Target, the molybdopterin synthase sulfur carrier subunit from Tissierellia (possibly a single domain of it): MKVEVRYFATLRSKGIKKETIELPNEMQVSELLEKLNIKDEDVAILLVNGIITTSDTIIQDKDTISLFPPVGGG

Starting antibody Fv: VH: EVQLQQSGTVLARPGASVKMSCEASGYDITEDPVHWVKQRPGQGLEWIGAIDAKRDRTSYIQKFKGKAKLTAVTSTTSVYMELSSLTNEDSAVYYCTLDDQDNDIEYWGQGTLVTVSA VL: EIVLTQSPVTLSVTPGDSVSLSCRASRDILYALHWFQQTSHESPRLLIKYVYYRASGIPSRFSGSGSGTDFTLSINSVETEDFGMYFCQQSYTPTATFGGGTKLEIK

The two are predicted to dock like this:
Amino acid sequence: MKVEVRYFATLRSKGIKKETIELPNEMQVSELLEKLNIKDEDVAILLVNGIITTSDTIIQDKDTISLFPPVGGG
Amino acid sequence: EVQLQQSGTVLARPGASVKMSCEASGYDITEDPVHWVKQRPGQGLEWIGAIDAKRDRTSYIQKFKGKAKLTAVTSTTSVYMELSSLTNEDSAVYYCTLDDQDNDIEYWGQGTLVTVSA
Amino acid sequence: EIVLTQSPVTLSVTPGDSVSLSCRASRDILYALHWFQQTSHESPRLLIKYVYYRASGIPSRFSGSGSGTDFTLSINSVETEDFGMYFCQQSYTPTATFGGGTKLEIK
């Protein structure tokens, strides 16, 4: 299955705004974040297909996952 | 350069239907959903619905279920909205919008004016 | 159905004043709150998404704060081009509703 990951603000520090990732099976967002070496504390807002959700959400084929980092004093 | 070009002004009678278009040039409409917004003269913004061509899904606010119908033609990067059983309450400007998250920008069409009069 | 209530309905200020516009949600929407501006008879434009993130090209005098049910758009030192309508929008649900708007007008 293929999913798209979109990075915002400081999560773009490696110069990547988005990438397509091929996954062997459905998994929780938390498992995907581990594969990407992204800690839960580095993500303040998590979207799946434009809808805010939590990291226990199951990723499906063609999903778009958007990651926003914490902002100071917010 | 991304542009959302909407079809021209419609003058319609009560009870008729109208189908308006939104052509996205420079953008693949399967990247992000296209949304539709209503604005009556001198009034605020009212969200109608969205079409997610990538996932073959449409969503509507309850008021517009059965009233509005959204379709997409990905080969021409166009989205259409059909409004049925028109009344004076449907006289408004209708916008299509698209959020380009990669570039932190939201595109809005110029609007389509629909005027419903006897 | 999520209802967004904007206040005040109208805010009259002099250029150079700093202002705050309120948007209150009928239920917790976390950070799924966006701000739009509509000046003159043009299409609305996005100012801020997800409470804090200014859209491309938006001046730093615009900032957002809040979470949950209470949100604020702040304009530090209003400029003449800032007069117009301001709308909040939620995207917590797929049915992305708008607030009723705040009119920012010259005093």
């Amino acid at each position: 299955m293929k999913v798209e990951v979109r990075y915002f603000a400081t999560l773009r520090s490696k110069g990547i705004k988005k990438e397509t990732i091929e996954l062997p099976n459905e998994m929780q967002v938390s498992e995907l974040l581990e594969k990407l070496n992204i800690k839960d504390e580095d993500v303040a807002i998590l979207l799946v297909n434009g809808i805010i959700t939590t990291s226990d959400t199951i990723i499906q084929d063609k999903d778009t996952i958007s990651l926003f980092p914490p902002v100071g004093g917010g | 350069e991304v542009q959302l070009q909407q079809s021209g002004t419609v003058l319609a009678r009560p009870g008729a239907s109208v189908k308006m278009s939104c052509e996205a040039s420079g953008y693949d409409i399967t990247e992000d959903p296209v949304h539709w917004v209503k604005q009556r003269p001198g009034q605020g913004l009212e969200w109608i619905g969205a079409i997610d061509a990538k996932r073959d899904r449409t969503s509507y606010i309850q008021k517009f279920k059965g009233k509005a119908k959204l379709t997409a033609v990905t080969s021409t990067t166009s989205v259409y909205m059909e409004l049925s059983s028109l009344t004076n309450e449907d006289s408004a400007v209708y916008y299509c919008t698209l959020d380009d998250q990669d570039n932190d920008i939201e595109y809005w069409g110029q609007g389509t004016l629909v005027t419903v009069s006897a | 159905e999520i209802v967004l209530t904007q206040s005040p309905v109208t805010l009259s200020v002099t250029p150079g004043d700093s202002v705050s516009l309120s948007c209150r949600a009928s239920r917790d929407i976390l950070y799924a709150l966006h701000w739009f501006q509509q000046t003159s008879h043009e299409s609305p434009r996005l100012l801020i998404k997800y409470v804090y993130y200014r859209a491309s090209g938006i001046p730093s005098r615009f900032s957002g704060s809040g979470s949950g049910t209470d949100f604020t758009l702040s304009i530090n030192s209003v400029e003449t081009e800032d007069f117009g309508m301001y709308f909040c929008q939620q995207s917590y649900t797929p049915t992305a509703t708008f607030g009723g708007g705040t009119k920012l007008e010259i005093k």

The site spans target strands bearing Arg6, Phe8, Lys18, Ile45, Leu47 and Phe68, helical Arg12, and loops bearing Lys17, Asn49, Ile51, Ile52 and Val71. Numbering runs sequentially along each chain. Binder residues are labelled heavy or light, and all others belong to the target. Every structure and outcome here is computed, not measured.

## Variant 1

Q: Is pairing heavy aspartate 104 to glutamate with light tyrosine 50 to isoleucine neutral for predicted binding?

A: No, it is predicted to be detrimental. In the starting design, heavy Asp104 in CDR-H3 forms a salt bridge with Arg12, and light Tyr50 in CDR-L2 rests against hydrophobic Ile45, Leu47 and Phe68. The variant cannot be placed reliably on the target, and the two mutations' effects cannot be separated.

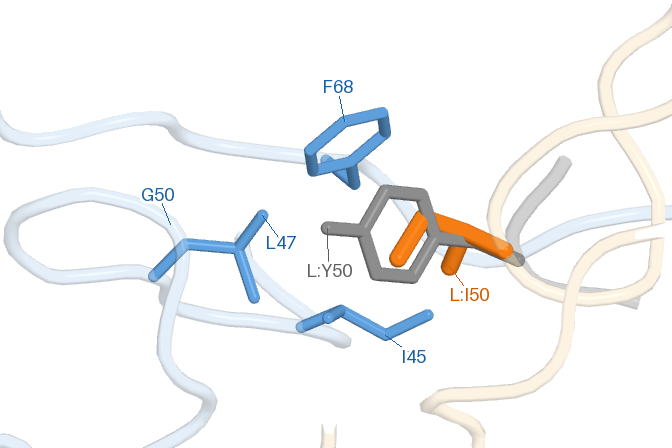
Light tyrosine 50 to isoleucine, with the old side chain gray, the new one orange, and target Ile45, Leu47 and Phe68 blue. Dashes in these pictures mark polar contacts in a single prediction; a bond that most other predictions lack is treated as absent in the text.

## Variant 2

Q: Should light tyrosine 52 to histidine go into the affinity-maturation round?

A: It is optional, as modelled binding seems unaffected. Both rings lean on Val71 from CDR-L2, so a smaller, more polar ring apparently serves. The starting design stays the best so far.

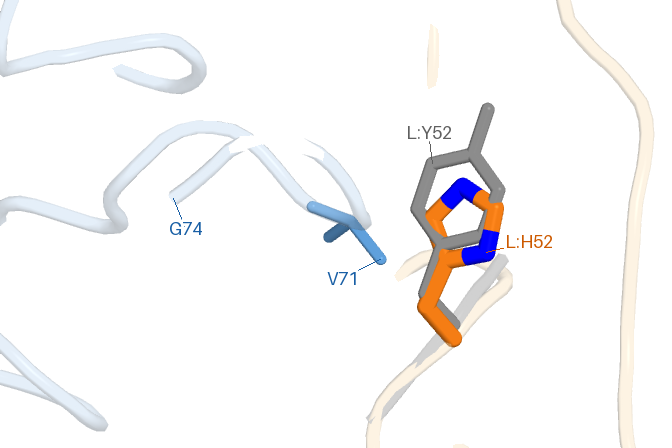
Light tyrosine 52 to histidine, near target Val71 and Gly74.

## Variant 3

Q: Does heavy lysine 54 to arginine sacrifice predicted binding strength?

A: No, predicted strength is about the same. This CDR-H2 position keeps its hydrogen bond to Thr64 and trades contact with Lys62 for a salt bridge with Glu4, while heavy Asn103 gains a hydrogen bond to Lys17. Arginine also approaches positively charged Arg6, which may cancel the gains. Lysine stays.

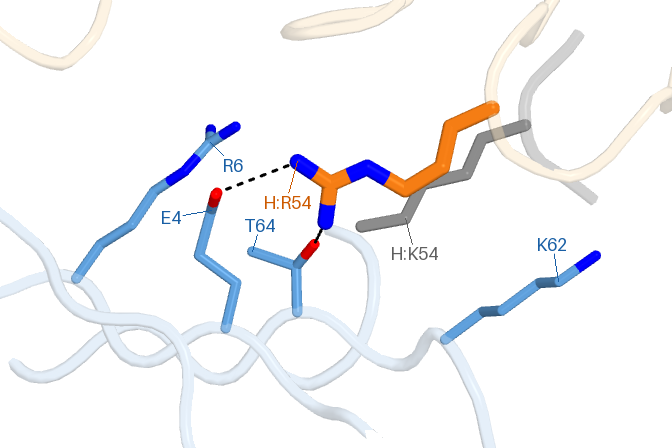
Heavy lysine 54 to arginine, with target Glu4, Arg6, Lys62 and Thr64.

## Variant 4

Q: Is modelled binding impaired by light tyrosine 92 to methionine?

A: No, modelled binding is preserved. Light Tyr92 in CDR-L3 lies against Ile52, whereas methionine only grazes Ile51. The ring's contact seems to contribute little, but the mutation offers no gain and is set aside.

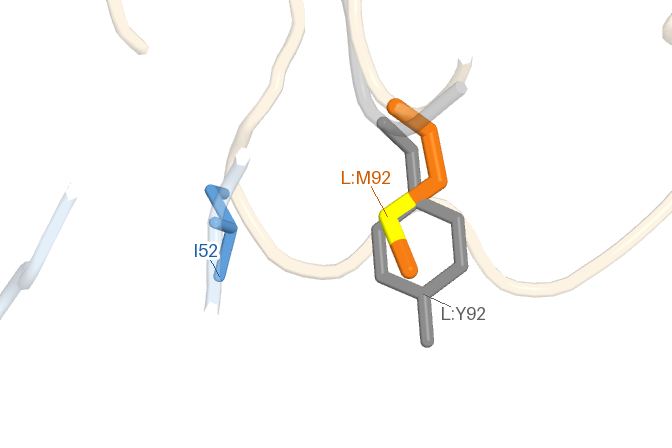
Light tyrosine 92 to methionine, beside target Ile52.

## Variant 5

Q: Is light tyrosine 50 to tryptophan a neutral change for predicted binding?

A: No, it is predicted to hurt. Tyrosine's fit against Ile45, Leu47 and Phe68 gives way to an uncertain binding arrangement. Aromatic character alone seems insufficient, perhaps because this patch needs a particular size and shape.

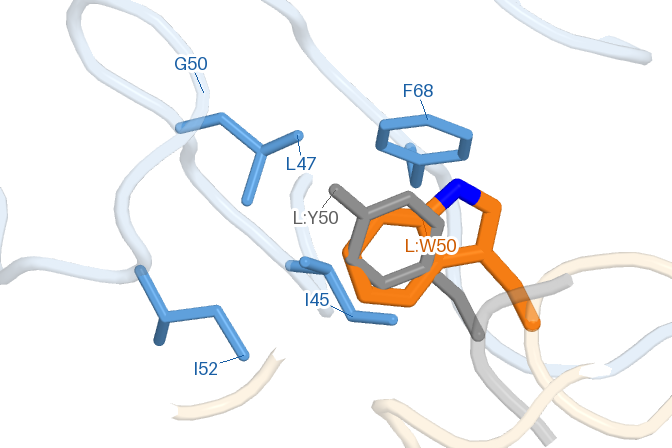
Light tyrosine 50 to tryptophan, with target Ile45, Leu47, Ile52 and Phe68.

## Variant 6

Q: Should light tyrosine 50 to threonine go into the affinity-maturation round?

A: No, it is predicted to undermine binding severely, and again no dependable pose emerges. Threonine keeps a hydroxyl but is probably too short to cover Ile45, Leu47 and Phe68 as the ring does. With tryptophan also faring worse, the patch appears to reward a close fit.

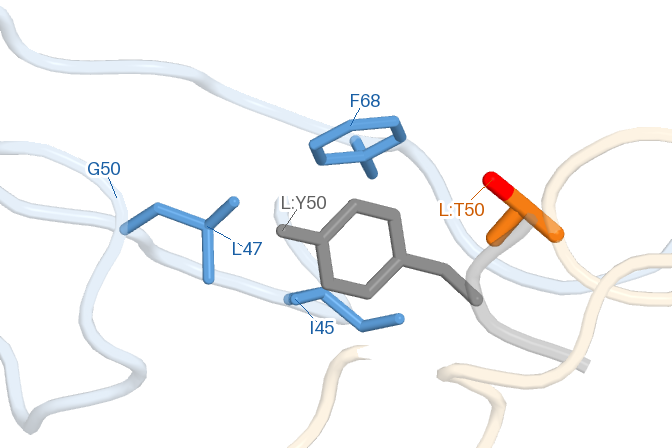
Light tyrosine 50 to threonine, with target Ile45, Leu47 and Phe68.

## Variant 7

Q: Does light tyrosine 92 to phenylalanine sacrifice computed binding strength?

A: No, computed strength holds. Like methionine, phenylalanine leaves Ile52 and just brushes Ile51, and heavy Asn103 picks up a hydrogen bond to Lys17. The hydroxyl seems dispensable, though with nothing gained overall, tyrosine remains.

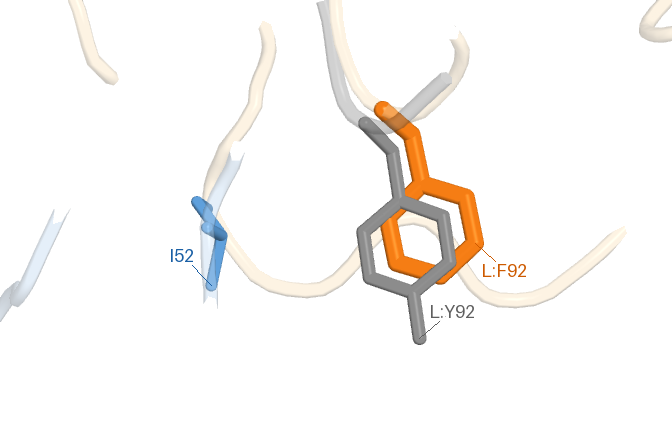
Light tyrosine 92 to phenylalanine, beside target Ile52.

## Variant 8

Q: Is predicted binding impaired by heavy aspartate 102 to valine?

A: Not at all, predicted binding is enhanced. Heavy Asp102 in CDR-H3 contacts Lys18, forms a salt bridge with it, and hydrogen-bonds to Lys17 through its own backbone. Valine gives up those polar links, nestles against Arg6, Lys17 and Lys18, and takes over a backbone hydrogen bond to Arg12 from heavy Gln101.

Lysine and arginine have long hydrocarbon stems, and covering them may be worth more than an exposed charge pair. This becomes the best design so far.

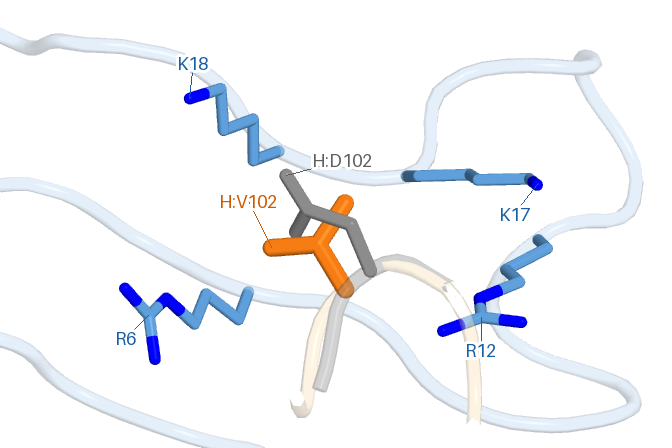
Heavy aspartate 102 to valine, among target Arg6, Arg12, Lys17 and Lys18.

## Variant 9

Q: Is heavy glutamine 101 to tyrosine neutral as far as modelled binding goes?

A: No, it is detrimental in the model. Heavy Gln101 hydrogen-bonds to Arg6 and Ser66 and sits against Phe8. Tyrosine loses those bonds but touches Arg6, Phe8, Lys17 and Lys18 and bonds to the backbone of Tyr7 and Lys17.

Meanwhile heavy Val102 loses its packing with Arg6 and Lys17 and shifts its backbone bond from Arg12 to Lys17. The bulky ring seems to gain contacts at its neighbour's expense, so glutamine stays.

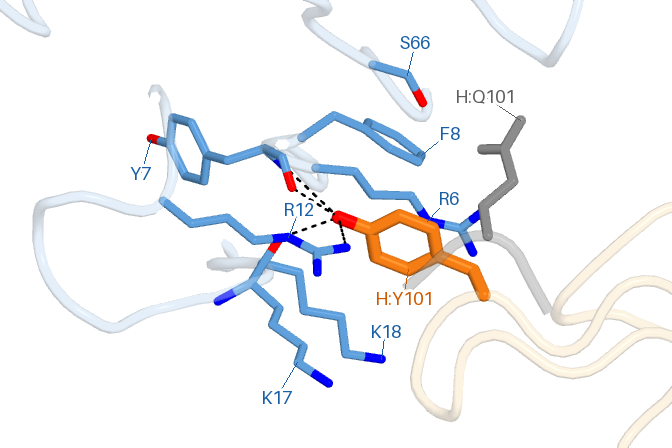
Heavy glutamine 101 to tyrosine, with target Arg6, Phe8, Lys17, Lys18 and Ser66.

## Variant 10

Q: Should heavy aspartate 32 to tryptophan go into the affinity-maturation round?

A: No, predicted binding falls sharply. The salt bridge from this CDR-H1 position to Arg6 disappears, the antibody shifts, and tryptophan settles against Asn49. Heavy Glu31 also moves away from Glu4 and loses its backbone bond to Arg6 and salt bridge with Lys18. A small acid here probably helps anchor the loop.

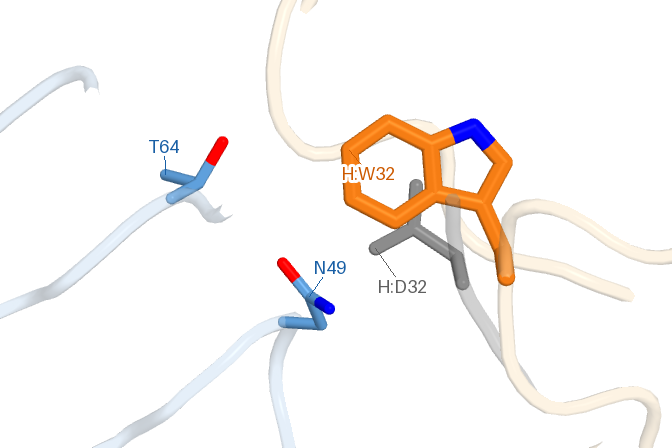
Heavy aspartate 32 to tryptophan near target Asn49 and Thr64, with the old binder overlaid on the new pose.

## Variant 11

Q: Does combining light isoleucine 29 to alanine with light tyrosine 50 to lysine sacrifice predicted strength?

A: Yes, a great deal of predicted strength is lost, and the pose is uncertain. Light Ile29 in CDR-L1 has no consistent target contact, while lysine puts a charge where a ring meets Ile45, Leu47 and Phe68. Earlier results make light position 50 the likelier cause, but alanine could also disturb its own loop.

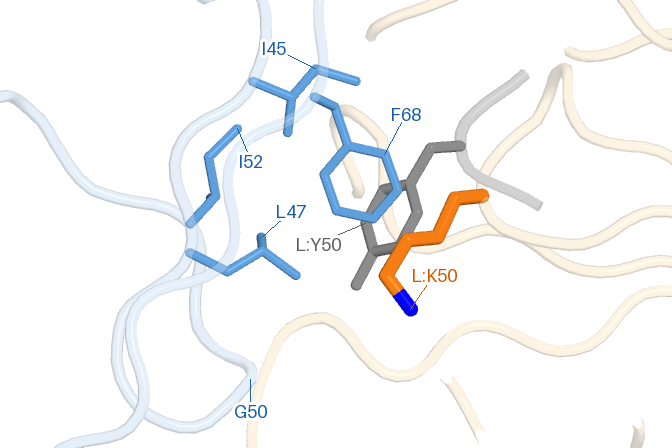
Light tyrosine 50 to lysine, with target Ile45, Leu47, Ile52 and Phe68.

## Variant 12

Q: Is computed binding impaired by heavy glutamine 101 to aspartate together with light proline 94 to glycine?

A: No, computed binding improves. Heavy Asp101 stays against Phe8 and replaces glutamine's hydrogen bonds to Arg6 and Ser66 with packing and a salt bridge to Arg6, plus a backbone bond to Arg12. In CDR-L3, glycine keeps little of proline's contact with Ile51, and light Tyr50 loses touch with Ile45.

The new charge pair is a plausible source of the gain, but neither mutation is tested alone. Both enter the best design so far.

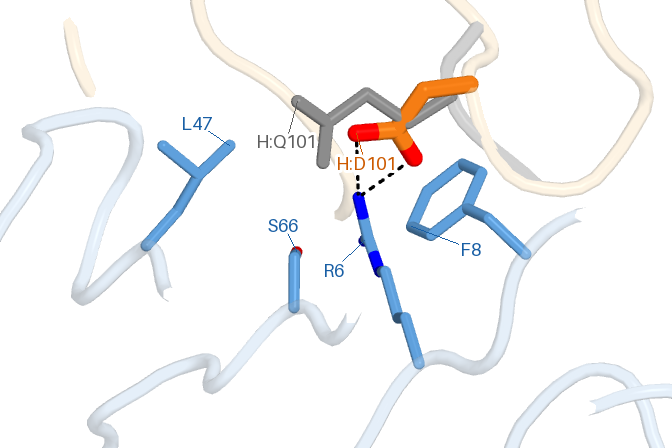
Heavy glutamine 101 to aspartate, with target Arg6, Phe8, Leu47 and Ser66.

## Variant 13

Q: Is heavy arginine 55 to aspartate a neutral change for predicted binding?

A: No, it is predicted to be highly detrimental. From CDR-H2, heavy Arg55 lies along Asn49 and hydrogen-bonds to it and to the backbone of Lys62. Aspartate makes no lasting contact, probably because it lacks arginine's reach and cannot donate those bonds.

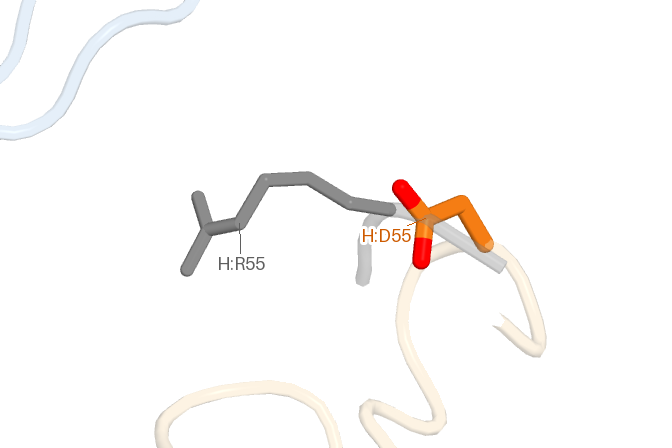
Heavy arginine 55 to aspartate, with the old binder overlaid on the new pose and no target residue near enough to draw.

## Variant 14

Q: Should heavy arginine 55 to asparagine and heavy aspartate 101 to glutamine go into the affinity-maturation round together?

A: No, the pair seems to weaken modelled binding. Asparagine only skims Asn49 and Lys62. Glutamine restores the hydrogen bonds to Arg6 and Ser66 but forfeits the Arg6 salt bridge and the backbone bond to Arg12.

Heavy Lys54 now bonds to the backbone of Lys62 instead of resting against that residue, light Ala32 meets Ile52, and light Tyr50 regains Ile45, apparently without compensating. Either mutation could account for the decline.

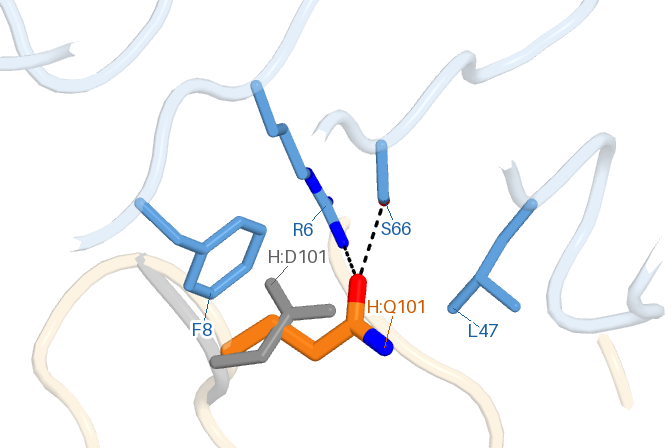
Heavy aspartate 101 to glutamine, with target Arg6, Phe8, Leu47 and Ser66.

## Variant 15

Q: Does light tyrosine 92 to tryptophan with light glycine 94 to valine sacrifice modelled strength?

A: Yes, modelled strength drops. In the best design so far, both positions only brush Ile51. Tryptophan now presses against Ile52 and valine against Ile51, so the contacts do not explain the loss. Added bulk may strain CDR-L3, but neither mutation can be singled out.

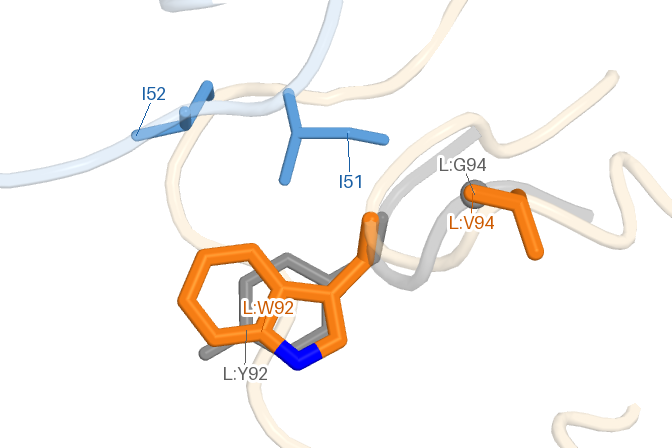
Light tyrosine 92 to tryptophan and light glycine 94 to valine, beside target Ile51 and Ile52.

## Variant 16

Q: Is predicted binding impaired by heavy arginine 55 to lysine plus light tyrosine 52 to alanine?

A: Yes, predicted binding is impaired. Lysine touches Asn49 and Asp63 and hydrogen-bonds to Thr64, but lacks arginine's bonds to Asn49 and the Lys62 backbone. Alanine still contacts Val71, with less surface to offer. Positive charge alone may not replace arginine's forked tip, though losing the ring could also be responsible.

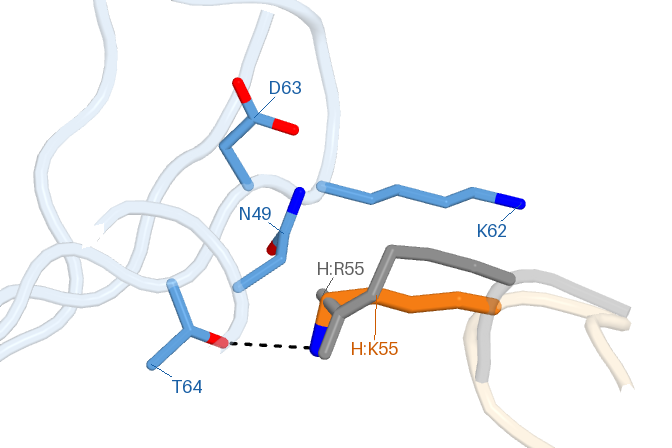
Heavy arginine 55 to lysine, with target Asn49, Lys62, Asp63 and Thr64.

## Variant 17

Q: Is light tyrosine 53 to phenylalanine neutral as far as computed binding goes?

A: No, it is computed to be beneficial. Light Tyr53 in CDR-L2 lies against Phe68 and Val71 and hydrogen-bonds to the backbone of Pro69. Phenylalanine gives up that bond and extends its nonpolar contact to Ala9 and Pro69, while heavy Val102 loses touch with Arg6. Removing the hydroxyl probably lets the ring settle better into this hydrophobic patch. This is now the best design so far.

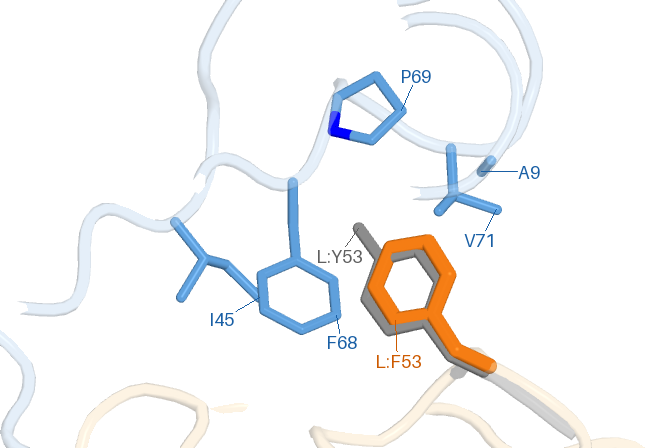
Light tyrosine 53 to phenylalanine, with target Ala9, Phe68, Pro69 and Val71.

## Variant 18

Q: Should light tyrosine 92 to leucine go into the affinity-maturation round?

A: It is optional, with predicted binding essentially unchanged. Both side chains make only glancing contact with Ile51, consistent with a tolerant position at the edge of the interface. Tyrosine is kept.

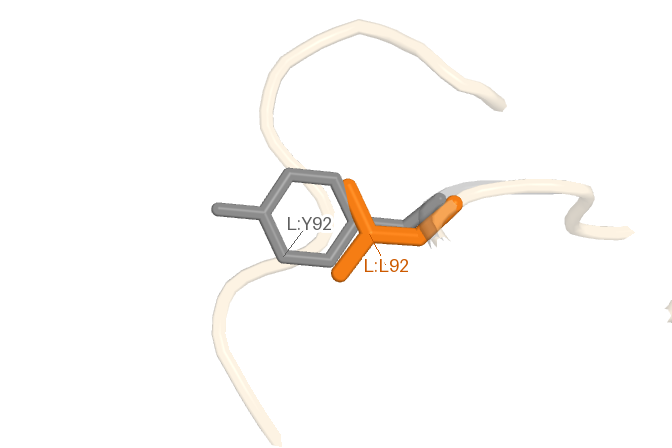
Light tyrosine 92 to leucine, with no target residue close enough to draw.

## What this target wants

The best design overall is variant 17: VH: EVQLQQSGTVLARPGASVKMSCEASGYDITEDPVHWVKQRPGQGLEWIGAIDAKRDRTSYIQKFKGKAKLTAVTSTTSVYMELSSLTNEDSAVYYCTLDDDVNDIEYWGQGTLVTVSA VL: EIVLTQSPVTLSVTPGDSVSLSCRASRDILYALHWFQQTSHESPRLLIKYVYFRASGIPSRFSGSGSGTDFTLSINSVETEDFGMYFCQQSYTGTATFGGGTKLEIK

It carries heavy glutamine 101 to aspartate, heavy aspartate 102 to valine, light tyrosine 53 to phenylalanine and light proline 94 to glycine. Its interface is modelled with confidence, and it is predicted to bind far better than the starting design.

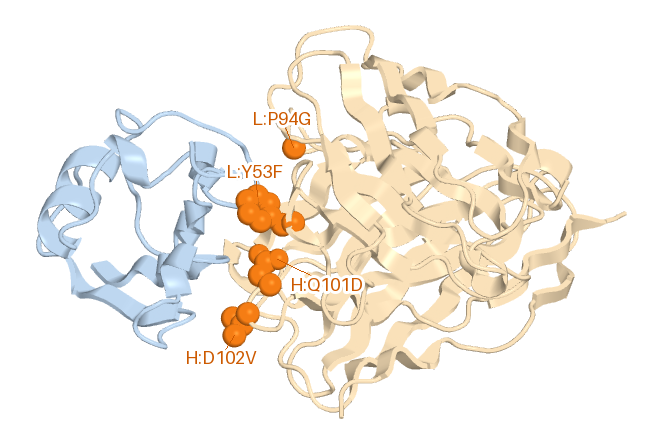
The final complex, with the target pale blue, the binder pale orange, and side chains that differ from the start as orange spheres.

On the basic part of the site, the predictions favor small acids facing Arg6: heavy Asp32 and probably heavy Asp101, whose gain is shared with light Gly94. Beside them, they prefer nonpolar heavy Val102 against Lys17 and Lys18. Heavy Glu31 and heavy Asp104 pair with Lys18 and Arg12, though neither is tested alone. Near Asn49 and Lys62, heavy Arg55 is favored, apparently for its reach and hydrogen-bond donors.

On the hydrophobic part, the predictions favor well-fitted rings: light Tyr50 against Leu47, Ile52 and Phe68, and light Phe53 against Ala9, Phe68, Pro69 and Val71. There is latitude for arginine at heavy 54, histidine at light 52, and methionine, phenylalanine or leucine at light 92. The predictions argue against replacing light Tyr50 or heavy Arg55, placing large rings at heavy 32 or 101, and enlarging light 92 and 94 together.